Substitutions in an antibody Fv modelled against GrlR

The target is GrlR, a T3SS negative regulator from Halomonas.

Target sequence: MDNGLYAVHFRAAGDEGTGVVAISDGSVNGGDRSHYYQGKLEQNGQETRATLAVSQYNPAYDSIFGSAGNFEVEVSGPSSEKGFELTGSIKGNPSQKVNISGHYLKPLV

Starting Fv, numbered sequentially along each chain: VH: QVQLVQSGGEVKKPGASVKVSCKASGYTSDNSITSWVRQAPGQGLEWMGWIFGAYGVTKYAQKVQGRVSMTIDTHTSTANMELRSLRSDDTAVYYCAKYIQDPSNPGLGFVVAVWGQGTTVTVSS VL: DVVMTQSPLSLPVTLGQPASISCRSSQSLSSRRSLRRFSWFQQRPGQSPRRLIYKVSSRDSGVPDRFSGSGSGTDFTLKISRVEAEDVGVYYCMQDKEGVQTFGGGTKVEIK

All structures and outcomes here are computed predictions, untested by experiment.

1. The first step is heavy-chain Y55H, in CDR-H2, where the tyrosine rests against target Y36 and hydrogen-bonds to it. Predicted binding is essentially unaffected, so the starting design remains the baseline. Histidine lies against target Y36 and Y57 and bonds to the backbone of Q56, apparently an even exchange of contacts.

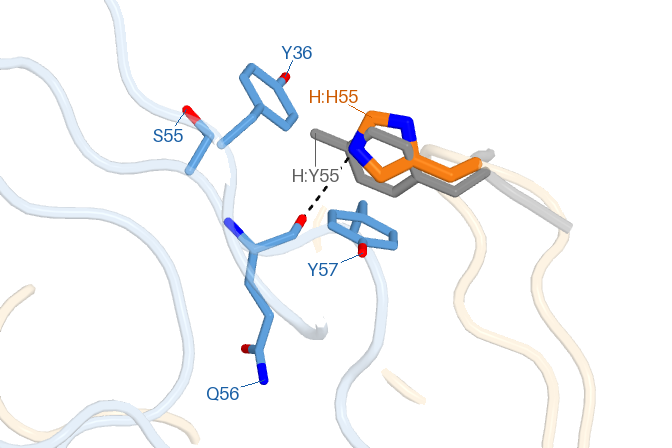
Heavy-chain Y55H near target Y36, Q56 and Y57, with the old side chain gray, the new one orange and target residues blue. Dashes in these pictures mark polar contacts in a single prediction; only those that persist from model to model count as bonds in the text.

2. Heavy-chain Y55S replaces the same tyrosine beside target Y36. This variant is predicted to bind more tightly and becomes the baseline. Serine touches target Y57 and hydrogen-bonds to its backbone, while heavy-chain F110 leaves target G69. A small polar side chain may let CDR-H2 settle closer to this target loop.

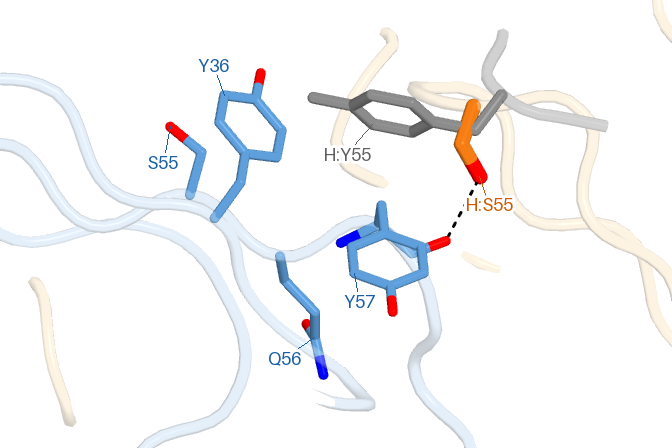
Heavy-chain Y55S near target Y36, Q56 and Y57.

3. Heavy-chain F110I comes with light-chain R36F. The phenylalanine grazes target Q56 and A68, while the arginine forms a salt bridge with target D62 and rests on G66. Computationally, the pair binds far less favorably than the baseline and is dropped. No reliable binding position emerges. Losing the salt bridge is a plausible cause, but the substitutions cannot be judged separately.

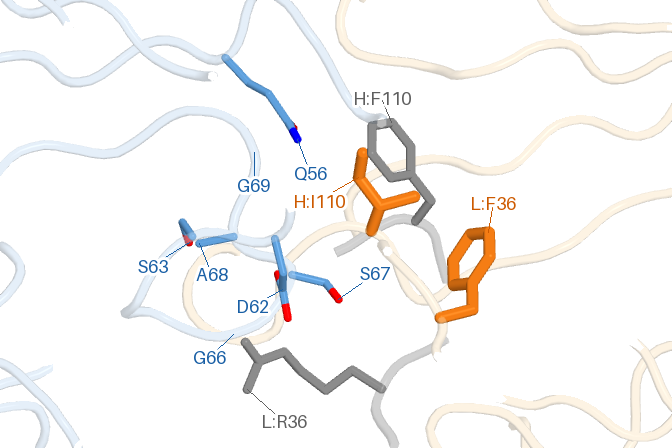
Heavy-chain F110I and light-chain R36F near target Q56, D62, G66 and A68.

4. Light-chain R36H/G99I changes that same partner of target D62, along with a CDR-L3 glycine that brushes target A60. Once both are introduced, the Fv becomes a much weaker binder in the prediction, and the baseline stands. The new contacts are uncertain. Histidine, shorter and mostly neutral, is probably a poor stand-in for arginine, and isoleucine may crowd its loop.

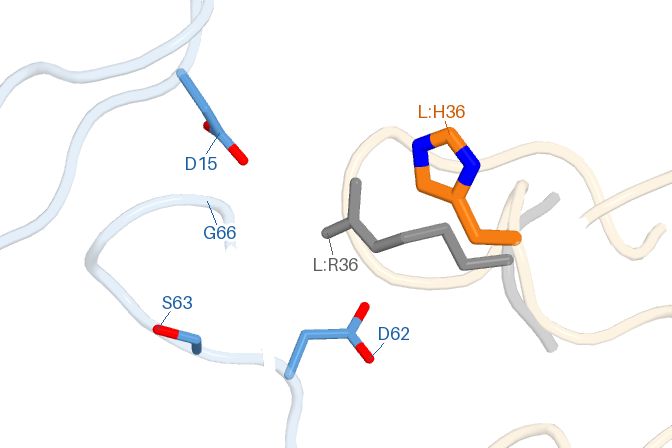
Light-chain R36H near target D15, D62 and G66.

5. Heavy-chain F52T/G107A is combined with light-chain G99A. The phenylalanine lies across target Q56, Y57 and P59; the heavy-chain glycine skims target S67 and N70, and the light-chain glycine target A60. Modelled binding suffers badly, and none of these is kept. The Fv cannot be placed with confidence. Removing the ring sacrifices the most contact, though either glycine might also matter for loop shape.

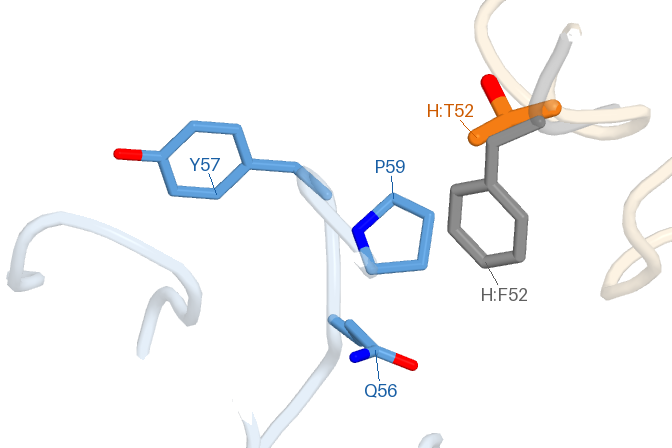
Heavy-chain F52T near target Q56, Y57 and P59, with the variant laid onto the earlier design's pose.

6. Heavy-chain V57I/L108V alters a valine in light contact with target Y57 and N58 and a leucine with no lasting target contact. Predicted binding is probably indistinguishable from that of the baseline, which is retained. The isoleucine sits more fully against target Y57 and N58, and the new valine finds no steady partner. Added contact evidently need not bring an advantage.

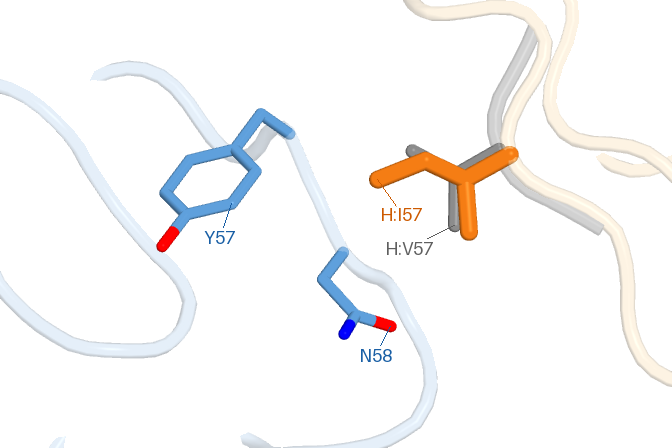
Heavy-chain V57I near target Y57 and N58.

7. Heavy-chain G53R/P106L arrives with light-chain S58D. Of the old residues, only the CDR-H3 proline consistently touches the target, at F71. The variant is computed to bind more favorably, and all three substitutions enter the baseline. Leucine rests on target N93, while the arginine and aspartate make no steady target contact. Heavy-chain N31 gains a hydrogen bond to target N70, and heavy-chain F110 meets target P59. Replacing proline may free the loop to fit better, although this step alone cannot assign credit.

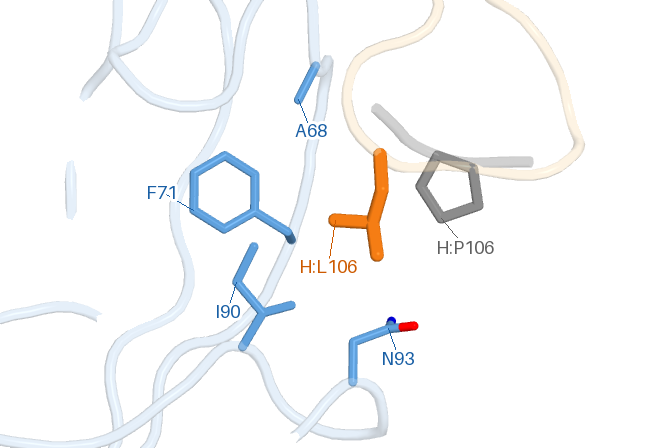
Heavy-chain P106L near target F71 and N93, with the old binder laid onto the new pose.

8. Heavy-chain L106P restores proline in place of the leucine against target N93. With this reversal, the Fv becomes a weaker predicted binder, so leucine stays. Proline only grazes target N70 and N93, and the contacts just gained by heavy-chain N31 and F110 disappear, though light-chain R33 and R37 now press against target D15 and D62, respectively. This isolates a contribution from leucine, perhaps through its larger nonpolar surface or freer backbone.

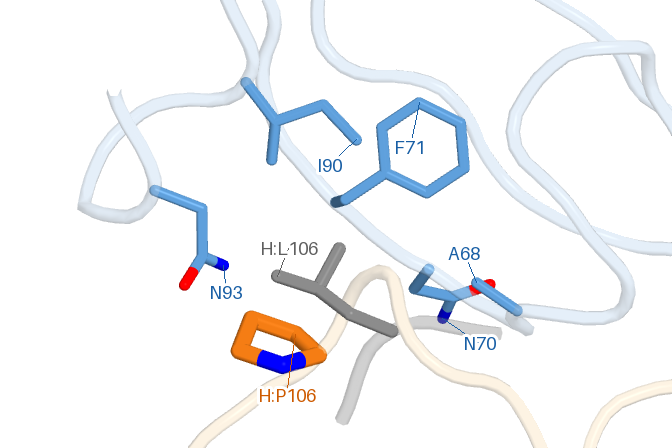
Heavy-chain L106P near target N70, F71 and N93.

9. Heavy-chain F52I/S55I/G109N replaces the ring on target Q56, Y57 and P59, the serine bonded to target Y57, and a glycine just reaching target S67. Predicted binding suffers greatly, and the baseline is unchanged. In a shifted pose, heavy-chain I52 holds only target P59, heavy-chain I55 touches target Y57 and N58 without the hydrogen bond, and the asparagine brushes target A68. Heavy-chain W50 loses target P59, and light-chain E98 trades target Y61 for a salt bridge with target R33. A disrupted CDR-H2 fit probably outweighs the new contacts.

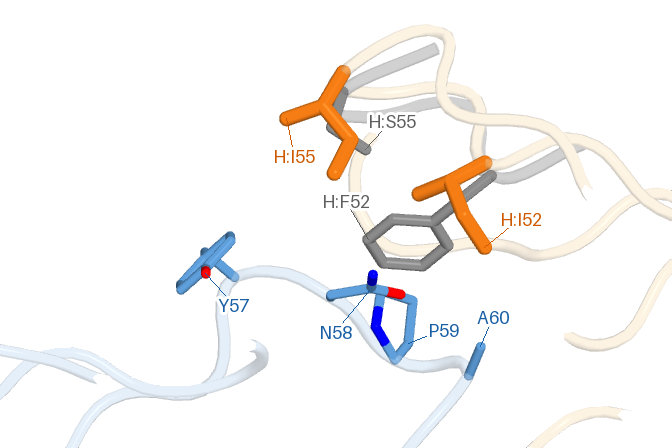
Heavy-chain F52I/S55I near target Y57, N58 and P59, with the old binder laid onto the new pose.

10. Heavy-chain F52G, made alone, removes the side chain spanning target Q56, Y57 and P59. Binding is expected to be far looser than the baseline's, and phenylalanine is kept. The prediction settles on no dependable pose. The ring likely provides an important broad surface against the target's tyrosine and proline, and glycine may also slacken the loop.

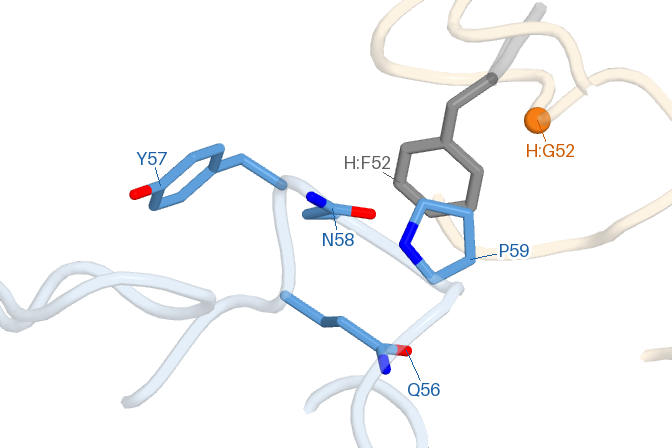
Heavy-chain F52G near target Q56, Y57 and P59.

11. Heavy-chain S55H exchanges the serine bonded to the backbone of target Y57. Computationally, this Fv binds much less favorably and is set aside. Histidine makes the same contacts as in step 1. Heavy-chain N31 loses its bond to target N70, while light-chain R32 gains one to the backbone of target A13. Histidine matches tyrosine in step 1 but falls well short of serine here, suggesting that either ring is too bulky for the closest fit.

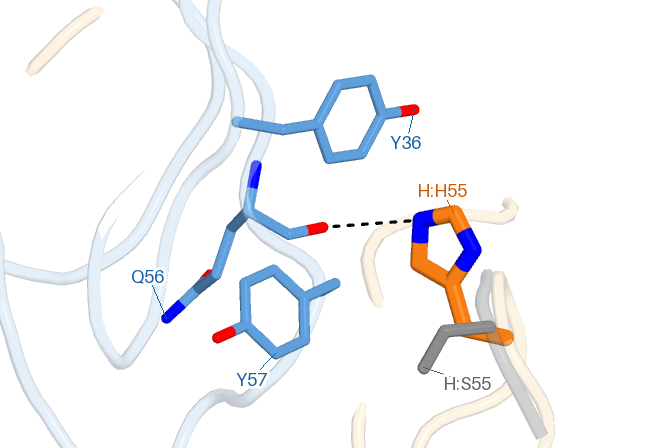
Heavy-chain S55H near target Y36, Q56 and Y57.

12. Heavy-chain G107T is paired with light-chain S34D. The glycine skims target F65 through A68, and the serine has no stable target contact. With both in place, the Fv becomes a tighter binder in the prediction and the new baseline. The pose shifts: threonine rests on target S67, while aspartate has no steady target partner. Heavy-chain P103 forms backbone hydrogen bonds with target G69 and N70, and heavy-chain Q101 bonds to target Q56. Heavy-chain N31, F52 and F110 release target N70, Q56 and P59, respectively. Threonine may steady CDR-H3 in a shape suited to backbone pairing, but neither substitution is tested alone.

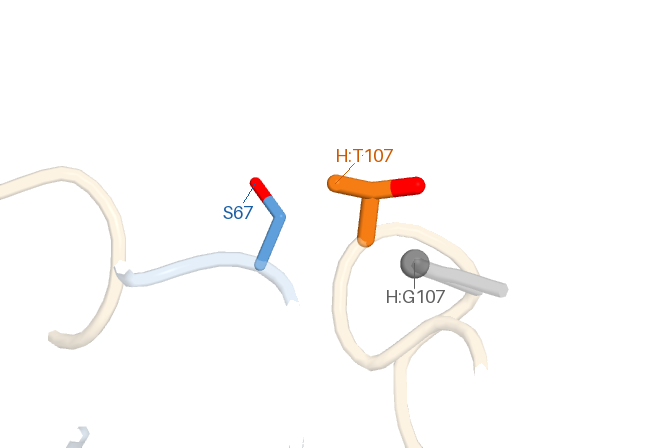
Heavy-chain G107T near target S67, with the old binder laid onto the new pose.

13. Heavy-chain S55D joins light-chain R33L/R36K. The serine bonds to target Y57; light-chain R33 bonds to the backbone of target P59 and A60 and lies against A60 and D62; light-chain R36 pairs with target D62. Computed binding suffers severely, and the baseline holds. No trustworthy pose shows the new contacts. Removing both arginines and adding a negative charge probably suits this acidic loop poorly, even though lysine remains positive.

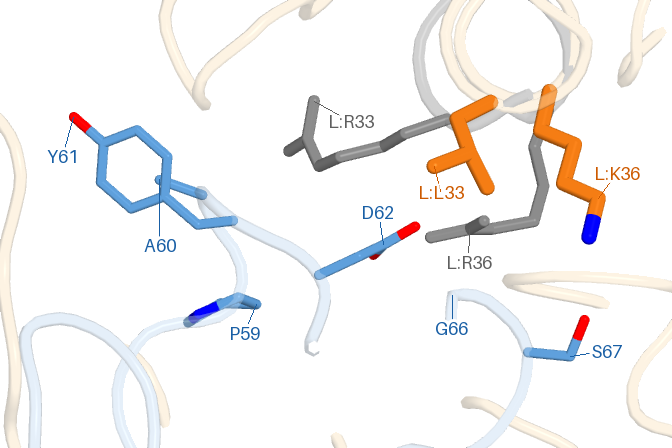
Light-chain R33L/R36K near target P59, A60 and D62, with the variant laid onto the earlier design's pose.

14. Heavy-chain W50V/S55W replaces the tryptophan on target P59 and the serine on target Y57. The variant is predicted to bind far more loosely and is discarded. Its placement is unresolved. Valine may leave a gap beside the proline, and the new tryptophan may be too large for the serine's site; either could account for the result.

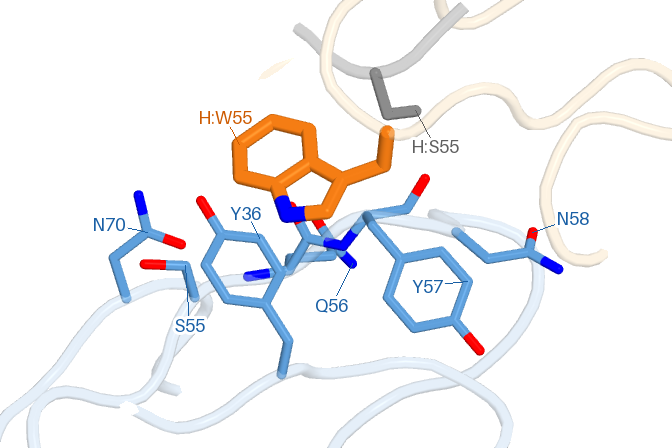
Heavy-chain S55W near target Y36, Q56 and Y57, with the variant laid onto the earlier design's pose.

15. Heavy-chain F52Y/P103K/L106Q changes the ring on target Y57 and P59, the proline bonded to target G69 and N70, and the leucine that now covers target S67 through G69 with a backbone bond to S67. As modelled, it binds less favorably than the baseline and is not carried forward. Tyrosine preserves the ring's contacts, but the pose moves: lysine has no lasting contact, glutamine only brushes target S67 and A68, and heavy-chain Q101 loses its bond to target Q56. This points toward the CDR-H3 substitutions without isolating them.

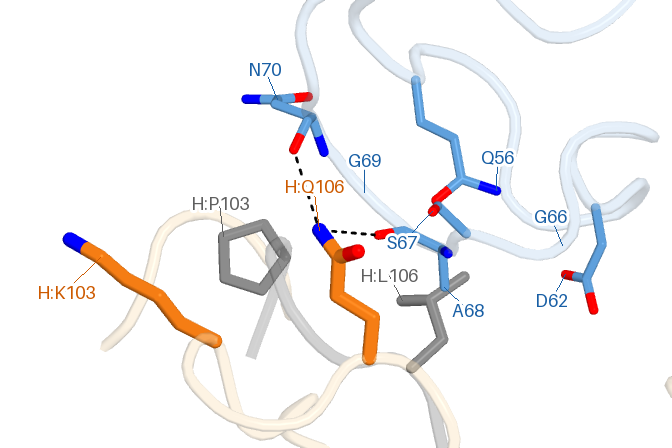
Heavy-chain P103K/L106Q near target S67, A68, G69 and N70.

16. Heavy-chain N105Q lengthens a side chain that scarcely reaches target S67. Once it is introduced, the Fv becomes a weaker predicted binder, so asparagine remains. Glutamine makes no steady target contact, and the pose shifts. Heavy-chain P103 loses its backbone bonds and heavy-chain V57 leaves target N58. Gains elsewhere, including a salt bridge from light-chain R32 to target D15, apparently do not compensate. Asparagine may matter mainly by shaping CDR-H3.

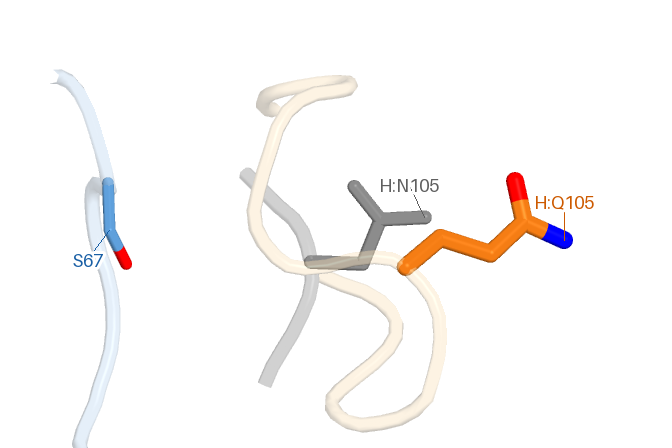
Heavy-chain N105Q near target S67.

The best design is the baseline from step 12, carrying heavy-chain G53R/Y55S/P106L/G107T and light-chain S34D/S58D. It is predicted to bind far better than the starting Fv, and its interface is modelled with confidence.

Final sequence: VH: QVQLVQSGGEVKKPGASVKVSCKASGYTSDNSITSWVRQAPGQGLEWMGWIFRASGVTKYAQKVQGRVSMTIDTHTSTANMELRSLRSDDTAVYYCAKYIQDPSNLTLGFVVAVWGQGTTVTVSS VL: DVVMTQSPLSLPVTLGQPASISCRSSQSLSSRRDLRRFSWFQQRPGQSPRRLIYKVSDRDSGVPDRFSGSGSGTDFTLKISRVEAEDVGVYYCMQDKEGVQTFGGGTKVEIK

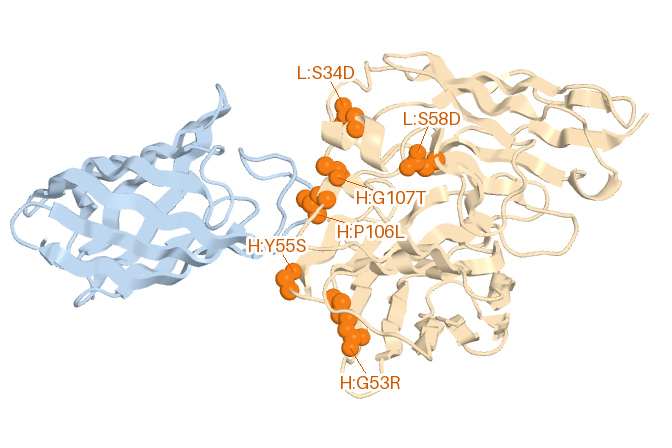
The whole final complex, with the target pale blue, the binder pale orange and side chains that differ from the start as orange spheres.

The predictions favor a binder that holds two stretches of GrlR, Q56 to D62 and S67 to N70. Target P59 takes nonpolar contact from heavy-chain I33 and the aromatic W50 and F52, with the clearest evidence for F52. Beside target Y57, the favored residue at heavy-chain position 55 is serine, small and able to bond to the backbone, while heavy-chain position 57 accepts valine or isoleucine. Light-chain R33 and R37 donate hydrogen bonds to the target backbone around P59, light-chain R36 supplies a positive charge for target D62, and light-chain E98 rests on target Y61.

Along the second stretch, the predictions favor a CDR-H3 shaped for backbone pairing, with heavy-chain P103, N105, L106 and T107, and with heavy-chain Q101 bonding to target Q56 nearby. They argue against stripping the ring from heavy-chain F52, placing bulk at heavy-chain position 55, or lengthening heavy-chain N105. Replacing heavy-chain W50 or light-chain R33 or R36 also looks unfavorable, though that evidence comes only from combined substitutions.